The target was an alpha/beta hydrolase fold-3 domain-containing protein from a marine sediment metagenome.

Target sequence: MVISVEYHLAPEHPYPEGLEDSYLAIKWAVENKTELNIDENKIIVSGDSAGGNFSAVLAFMAKERKEFNIAKQILIYPATTFDYNGDIDEDSPFSASMRKVTRSMISLYFKGKVDSSDPYISPSMAKDFSNLPDALIAVGDQDFLYKSSLDYADKLDKAGNTVKFILYKTANHAFIDDTGNSEQADDLVHEVSLFIRK

Starting binder sequence: MPLVIVRDGNRIILESDNGGLRAAVEALSKVMDKLEESEDEFARPYDDDDDVVTLDSEDLLADARLSDGLRAVAEVIERNGLDVRLVRR

The predicted pose of the binder on its target:
């Protein structure tokens, strides 16, 4: 079962309600696995940008609550931290656009309140990265999320988790939206399918 | 875990579970900057039809087929005790 999480969740399910609802939906699906024909050992969370944040947090929730296992996480240019004081490169050619996107997520999803030290907001701030799902992390080198995505991958890797990190040269934020018109977007879809089947 | 380097610089794929991921990315970024200046291409041990070429640390520097760029990557990998696999797309 693959749970795809979209980063533009509607305002009627803001943090933390949408996160808790997603967790309970997975739990319900596992409790009904026979009727739904679900393999509880093959639960995969996936998302891009804000959905990547959501998927990463769900992996921590499953680890901490121990009610089901997430086998794999697919994090596509994930937002792993919301520390504005150090994470945005002012000299980057796309930093202004990405700051706007990040601030919009904070305003709409977090209702304007962000404790950037909370691991359920900034999963990169977690204190224990052990025993997390096998990760595929993909990002473009023109994305301001490149540095934070690599930092997150490094933390997973150093804790002994299996990490597949894919860097796409010249790719901008949200390049996957251009599938069928971008060789890199089509390539990522292929690599995701291989990772799921593994 | 294999380290996968894609020719032509369109993508870099890295797999790790031993704490070597950041060191590999930083080494590759440095090497790729130098390769862009020198016009060197990654030479065999891989070609256009190979999905995966694995280089282990014992044989990496002894392989005479490595380009100067791949050799520089291999040296950084050896110094940091990383496992590497080179793959063409």
């Amino acid at each position: 079962m693959v749970i795809s999480v979209e980063y533009h969740l509607a305002p009627e399910h803001p943090y933390p309600e949408g996160l808790e609802d997603s967790y309970l939906a997975i739990k319900w699906a596992v409790e009904n696995k026979t009727e739904l024909n679900i393999d509880e050992n093959k639960i995969i969370v996936s998302g891009d940008s804000a959905g990547g944040n959501f998927s990463a947090v769900l992996a921590f929730m499953a680890k901490e609550r121990k009610e089901f296992n997430i086998a794999k996480q697919i994090l596509i240019y994930p937002a792993t931290t919301f520390d504005y004081n150090g994470d945005i490169d002012e000299d980057s050619p796309f930093s202004a656009s990405m700051r706007k996107v990040t601030r919009s997520m904070i305003s709409l999803y977090f209702k304007g309140k962000v404790d950037s030290s909370d691991p359920y907001i900034s999963p990169s701030m977690a204190k224990d990265f052990s025993n997390l799902p096998d990760a595929l992390i993909a990002v473009g080198d023109q994305d301001f999320l490149y540095k934070s995505s690599l930092d997150y991958a490094d933390k997973l890797d150093k804790a002994g988790n299996t990490v597949k990190f894919i860097l796409y040269k010249t790719a901008n934020h949200a390049f996957i939206d251009d599938t069928g018109n971008s060789e890199q977007a089509d390539d990522l879809v292929h690599e995701v399918s291989l990772f799921i089947r593994k | 875990m294999p380290l996968v380097i894609v020719r032509d610089g369109n993508r870099i794929i890295l797999e790790s579970d031993n704490g070597g991921l950041r060191a590999a990315v930083e080494a590759l970024s440095k090497v790729m900057d130098k390769l862009e200046e020198s016009e060197d291409e990654f030479a065999r041990p891989y070609d256009d039809d190979d999905d995966v070429v694995t280089l282990d640390s014992e044989d990496l520097l002894a392989d005479a087929r490595l380009s100067d760029g791949l050799r520089a990557v291999a040296e950084v990998i050896e110094r940091n005790g990383l496992d590497v696999r080179l793959v063409r797309r």

All structures and effects described here were computed, not measured, with each outcome drawn from a comparison of predicted interfaces.

In the first round, N18D and G20Q together seemed inconsequential for predicted binding, and the starting binder remained the working design. The binder's Asn18, in a loop, and Gly20, in the first helix, both hydrogen-bonded to the target's Asp157 through their backbones. Those bonds survived, which probably explains the tolerance, even though Asp18 put a like charge near Asp157.

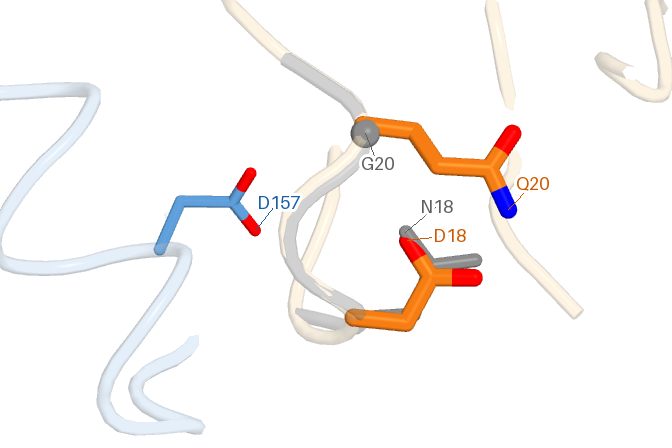
N18D and G20Q near Asp157, with old side chains in gray, new ones in orange and target residues in blue. Here and below, any dashes link polar atoms that lie close in one sampled model; the text goes by what most predictions agree on, which may be fewer bonds.

Once E15F and L21R were made, the predicted interaction was undermined, and both were dropped. The binder's Glu15, on its second strand, had lain against the target's Lys164 and formed a salt bridge with Lys198. Leu21, on the binder's first helix, had nestled among the target's Ala153, Asp157, Val163 and Phe165. The variant could not be placed reliably. Arginine plausibly suited that largely nonpolar patch poorly, but either edit could have been responsible.

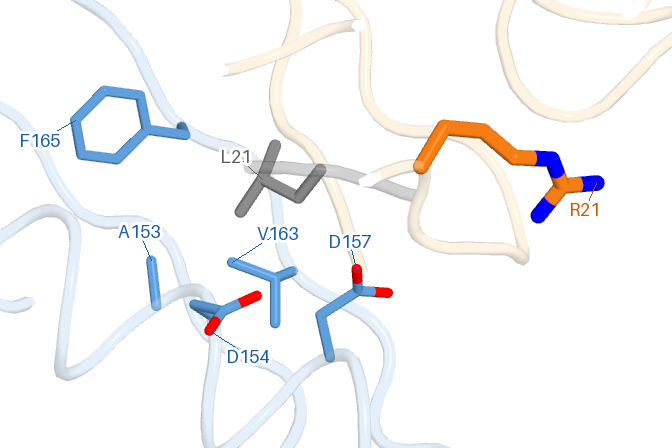
L21R laid onto the earlier design's pose, beside the target's Ala153, Asp157, Val163 and Phe165.

The M1W variant's predicted affinity stayed about level with the working design, and the edit was not kept. The binder's Met1 had only grazed the target's Thr162, and tryptophan found no lasting contact. Elsewhere, the binder's Asn10 settled against the target's Lys169, while its Arg11 lost a salt bridge to Glu191.

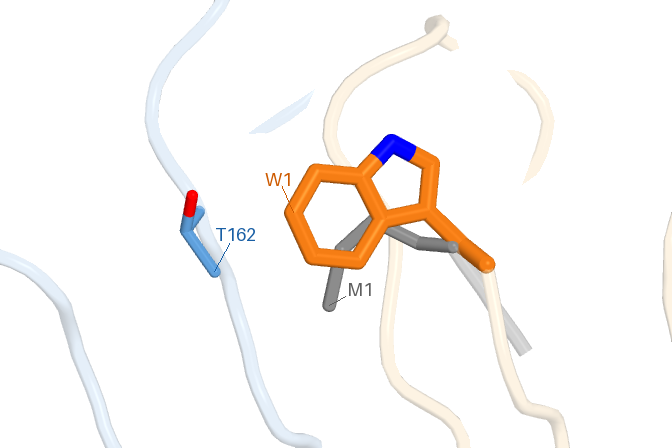
M1W near the target's Thr162.

Introduced into the working design, L21N and E36H produced a loss in predicted binding and were discarded. No dependable bound arrangement emerged. The binder's Glu36, on the first helix, had merely brushed the target's Lys169, so suspicion fell on exchanging the well-packed Leu21 for polar asparagine, although this round did not separate the edits.

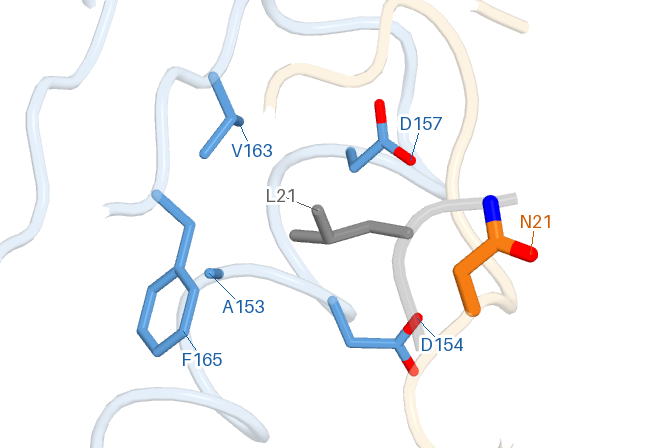
L21N among the target's Ala153, Asp157, Val163 and Phe165.

With L21Q alone, binding was expected to weaken, and leucine stayed. The binder's placement again became uncertain, this time through position 21 alone. Arginine, asparagine and glutamine had all appeared in poorer variants, suggesting that the surface around the target's Val163 and Phe165 needed a hydrophobic partner.

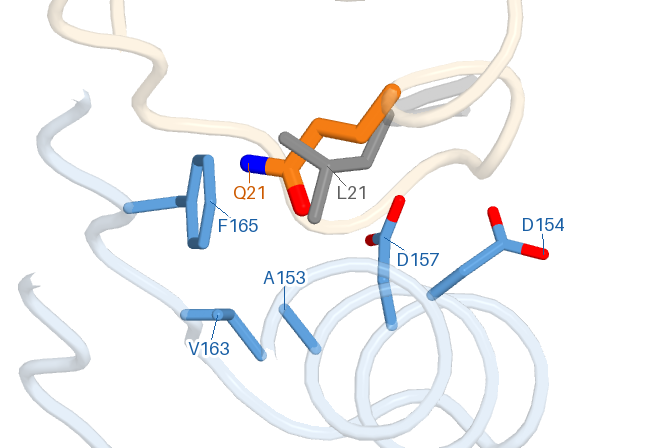
L21Q among the target's Ala153, Asp157, Val163 and Phe165.

Put simply, I13R made the modelled binder stick less tightly, and it was rejected. Ile13, on the binder's second strand, had rested against the target's Lys164 and Ile166, whereas the arginine variant had no trustworthy docked structure. A long, positive side chain may have been awkward between a lysine and a hydrophobic residue.

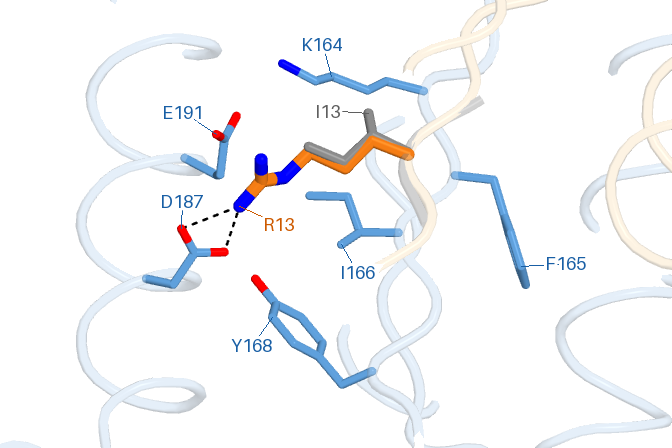
I13R with the target's Lys164, Ile166 and neighboring residues.

It seemed that E15V and E36D, placed in the working design, made little difference to predicted binding, and neither was retained. The binder's Val15 still leaned on the target's Lys164 but could not form the salt bridge to Lys198, and its Asp36 gave up the faint touch on Lys169. Both lost contacts appeared dispensable.

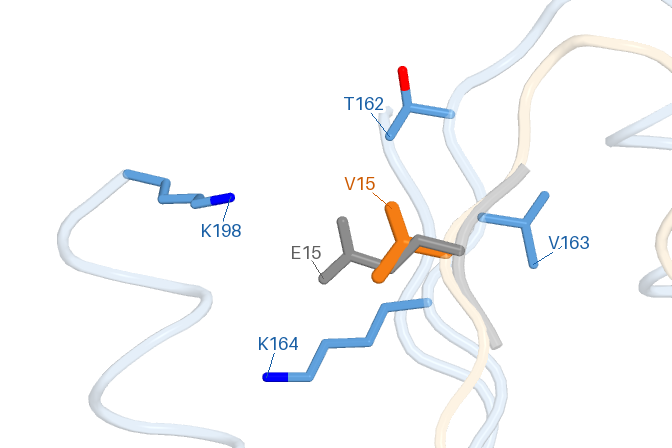
E15V near the target's Lys164 and Lys198.

Once N10I and V25A were made, the modelled interaction suffered, and the pair was set aside. The binder's Asn10, on the second strand, had made a backbone hydrogen bond with the target's Lys169, and its Val25, on the first helix, had covered Leu150 and Phe165. The variant's position on the target was unresolved. Alanine would cover less of that hydrophobic surface, and isoleucine might have disturbed the strand, but neither was tested alone.

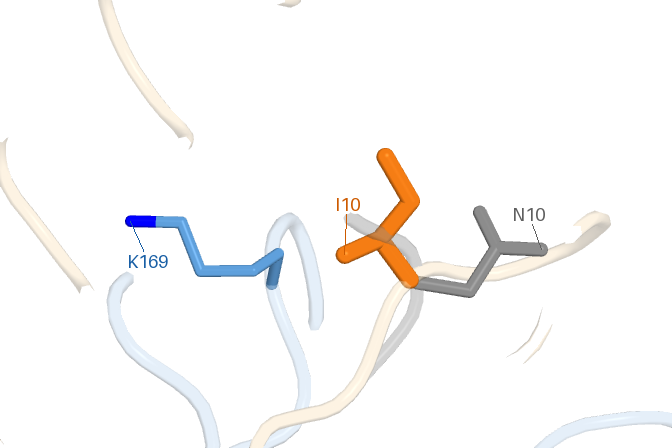
N10I beside the target's Lys169.

The predicted affinity of the L14V and S29A variant rose above the working design, and both edits were carried forward. The binder's Val14 kept leucine's backbone hydrogen bond to the target's Phe165. On the first helix, Ser29 had skimmed the target's Tyr146, while Ala29 also lightly reached Leu167 and Lys169, and the binder's Arg22 gained contact with Leu150. Valine favors strands and alanine favors helices, so either might have steadied the binding face.

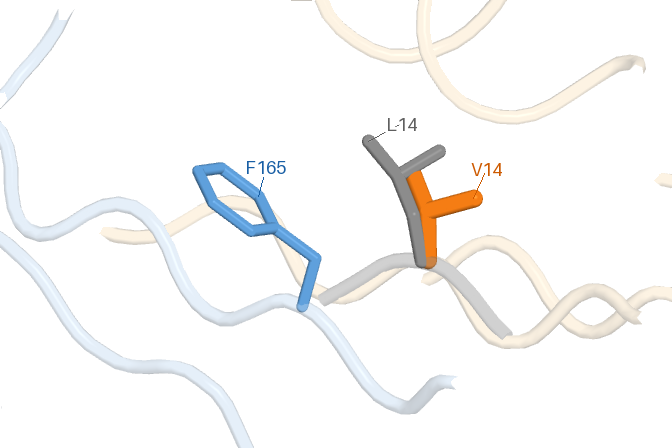
L14V beside the target's Phe165.

Introduced into the new working design, I13A produced no net change in computed binding and was not adopted. Alanine made only glancing contact with the target's Lys164, Phe165 and Ile166, while the binder's Arg7 gained a salt bridge to Asp187 and its Arg11 met Glu191. Isoleucine's bulk thus looked optional, suggesting that arginine's earlier cost came from its charge or length.

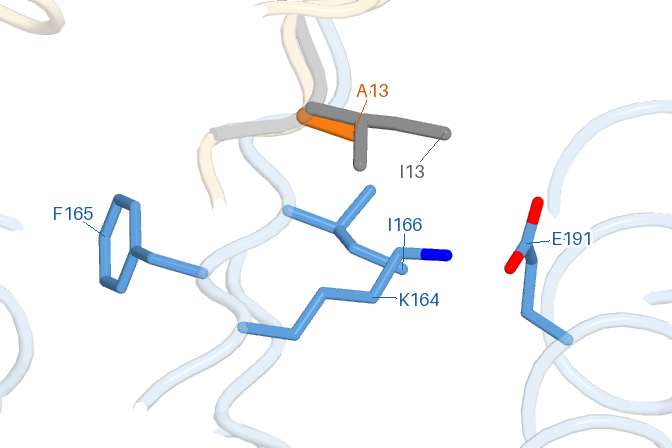
I13A near the target's Lys164, Phe165, Ile166 and Glu191.

With I12L, binding was expected to stay about the same, and the working design was unchanged. On the binder's second strand, Leu12 preserved the backbone hydrogen bond to the target's Leu167 but lost isoleucine's side-chain packing there. The backbone pairing apparently mattered more than the exact hydrophobic shape.

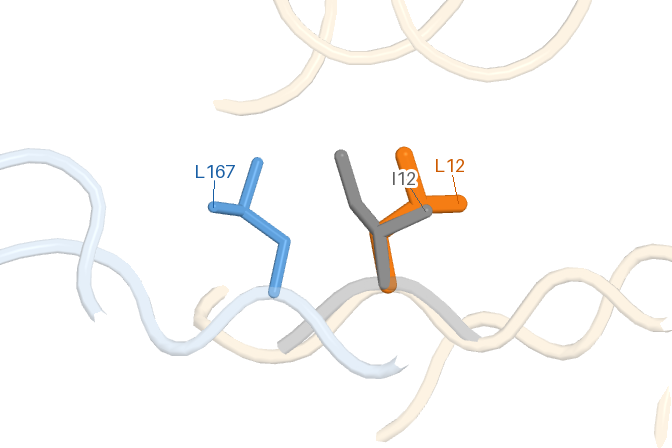
I12L beside the target's Leu167.

Together, I12L, P45S and N80F made the binder stick more tightly in the prediction, and all three entered the working design. This time the binder's Leu12 both hydrogen-bonded to the target's Leu167 and packed against it. The target's Glu191 switched salt-bridge partners from the binder's Arg11 to Arg7, and the binder's Arg22 left Leu150. Neither position 45, in a loop, nor position 80, in the third helix, held a target contact before or after. Since I12L alone had been neutral, these distant edits probably contributed, though the contacts did not show how.

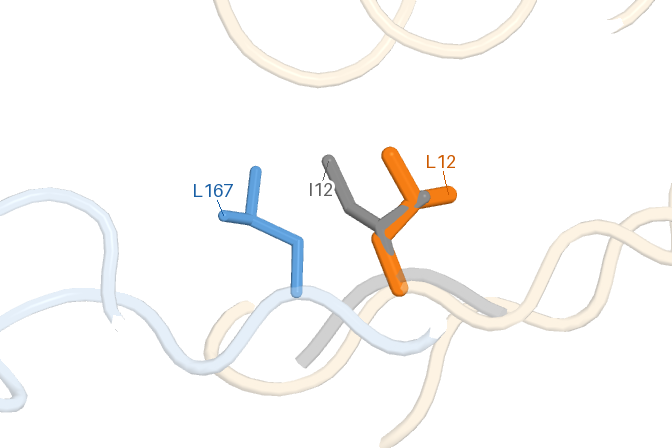
I12L, as modelled with P45S and N80F, beside the target's Leu167.

N10D and D63F seemed unfavorable to predicted binding and were left out. The binder's Asp10 retained the backbone bond to the target's Lys169, and loop position 63 stayed off the interface. The binder's Arg7 lost its salt bridge to Glu191, but that alone was a thin explanation.

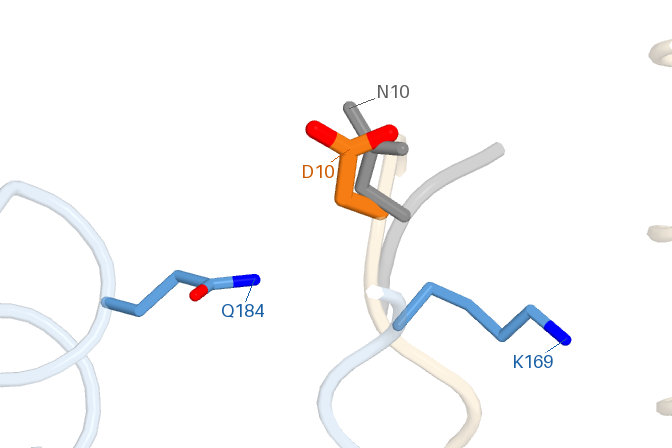
N10D, as modelled with D63F, near the target's Lys169 and Gln184.

Once N10D, V31I and I77S were made, the predicted interaction was weakened, so none was kept. The binder's Asp10 held its bond to the target's Lys169 and added a hydrogen bond to Gln184 involving the backbone, while its Leu12 stopped packing against Leu167. Positions 31 and 77, in the first and third helices, had no stable target contacts, although serine in place of isoleucine might have loosened the binder's fold.

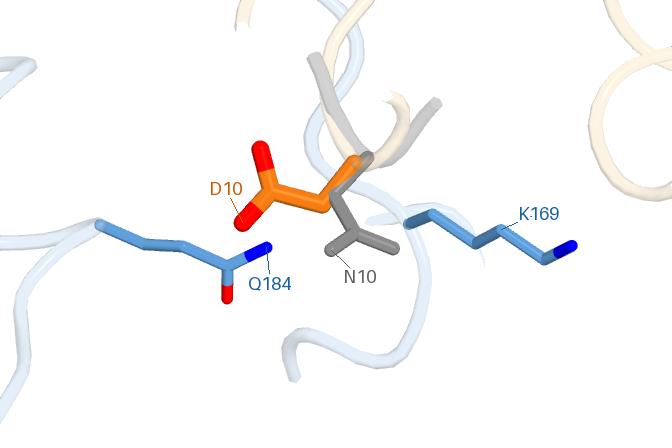
N10D, as modelled with V31I and I77S, near the target's Lys169 and Gln184.

The N10D and D68E variant's predicted affinity sank below the working design, and it too was discarded. The backbone bond to the target's Lys169 persisted, and the conservative edit in the binder's third helix lay off the interface, so the contacts did not explain the loss. N10D was never isolated, but its presence in three poorer variants made it the likely cause.

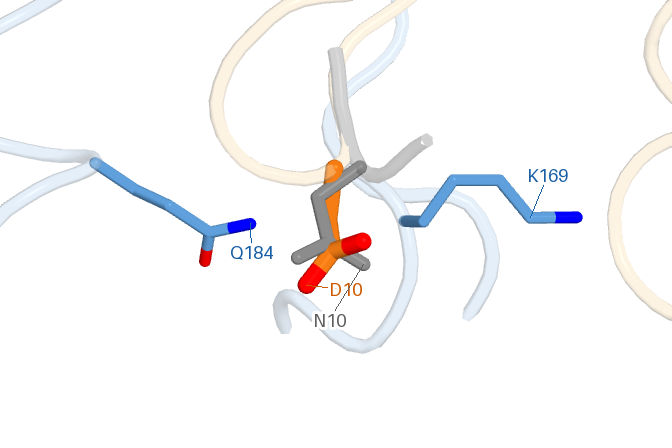
N10D, as modelled with D68E, near the target's Lys169 and Gln184.

Introduced into the working design, E39L produced a gain in predicted binding and was kept. Neither glutamate nor leucine at this first-helix position had lasting contact with the target, and the binder's Arg7 even lost its salt bridge to Glu191. The benefit was presumably indirect, perhaps through the helix's stability or placement.

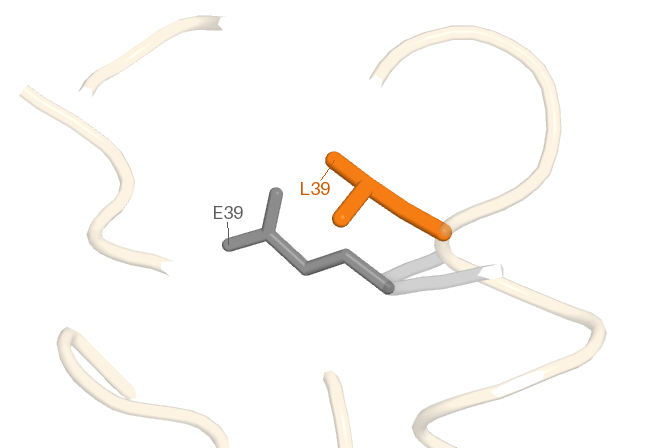
E39L, with no target residue close enough to be drawn.

That variant was the best overall, carrying I12L, L14V, S29A, E39L, P45S and N80F. It was predicted to bind far better than the starting design, with a confidently modelled interface.

Final binder sequence: MPLVIVRDGNRLIVESDNGGLRAAVEALAKVMDKLEESLDEFARSYDDDDDVVTLDSEDLLADARLSDGLRAVAEVIERFGLDVRLVRR

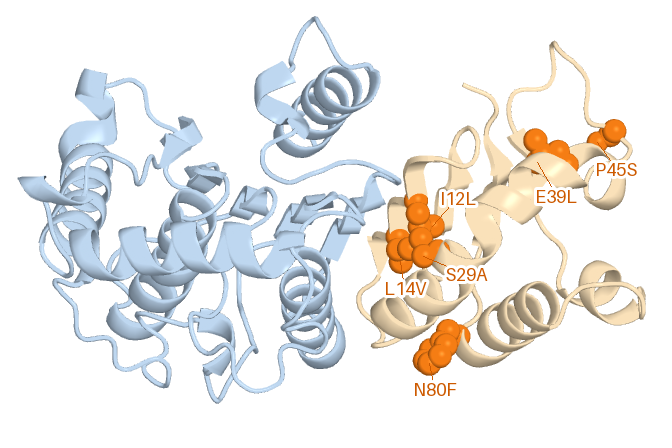
The final complex, with the target in pale blue, the binder in pale orange and side chains that differ from the start as orange spheres.

The predictions favored a binder strand whose backbone at positions 10, 12, 14 and 16 paired with the target's Lys169, Leu167, Phe165 and Val163. Asparagine was preferred at 10, hydrophobic residues served at 12 and 14, and isoleucine or alanine suited 13. The binder's Ser16 and the backbone of residues 17 to 21 gathered around the target's Asp157. Leu21 was the clearest side-chain requirement, with Val25 extending the hydrophobic cover over the target's Phe165 and Leu150.

The final model also paired the binder's Arg11 with the target's Asp187, Arg22 with Asp151 and Asp154, and Asp33 with Lys169, though no edit tested these, while the link from Glu15 to Lys198 looked optional. The predictions argued against polar or charged residues at binder position 21, arginine at 13, probably aspartate at 10, and combining isoleucine at 10 with alanine at 25. With that core intact, they also rewarded some edits away from the interface, most clearly leucine at 39.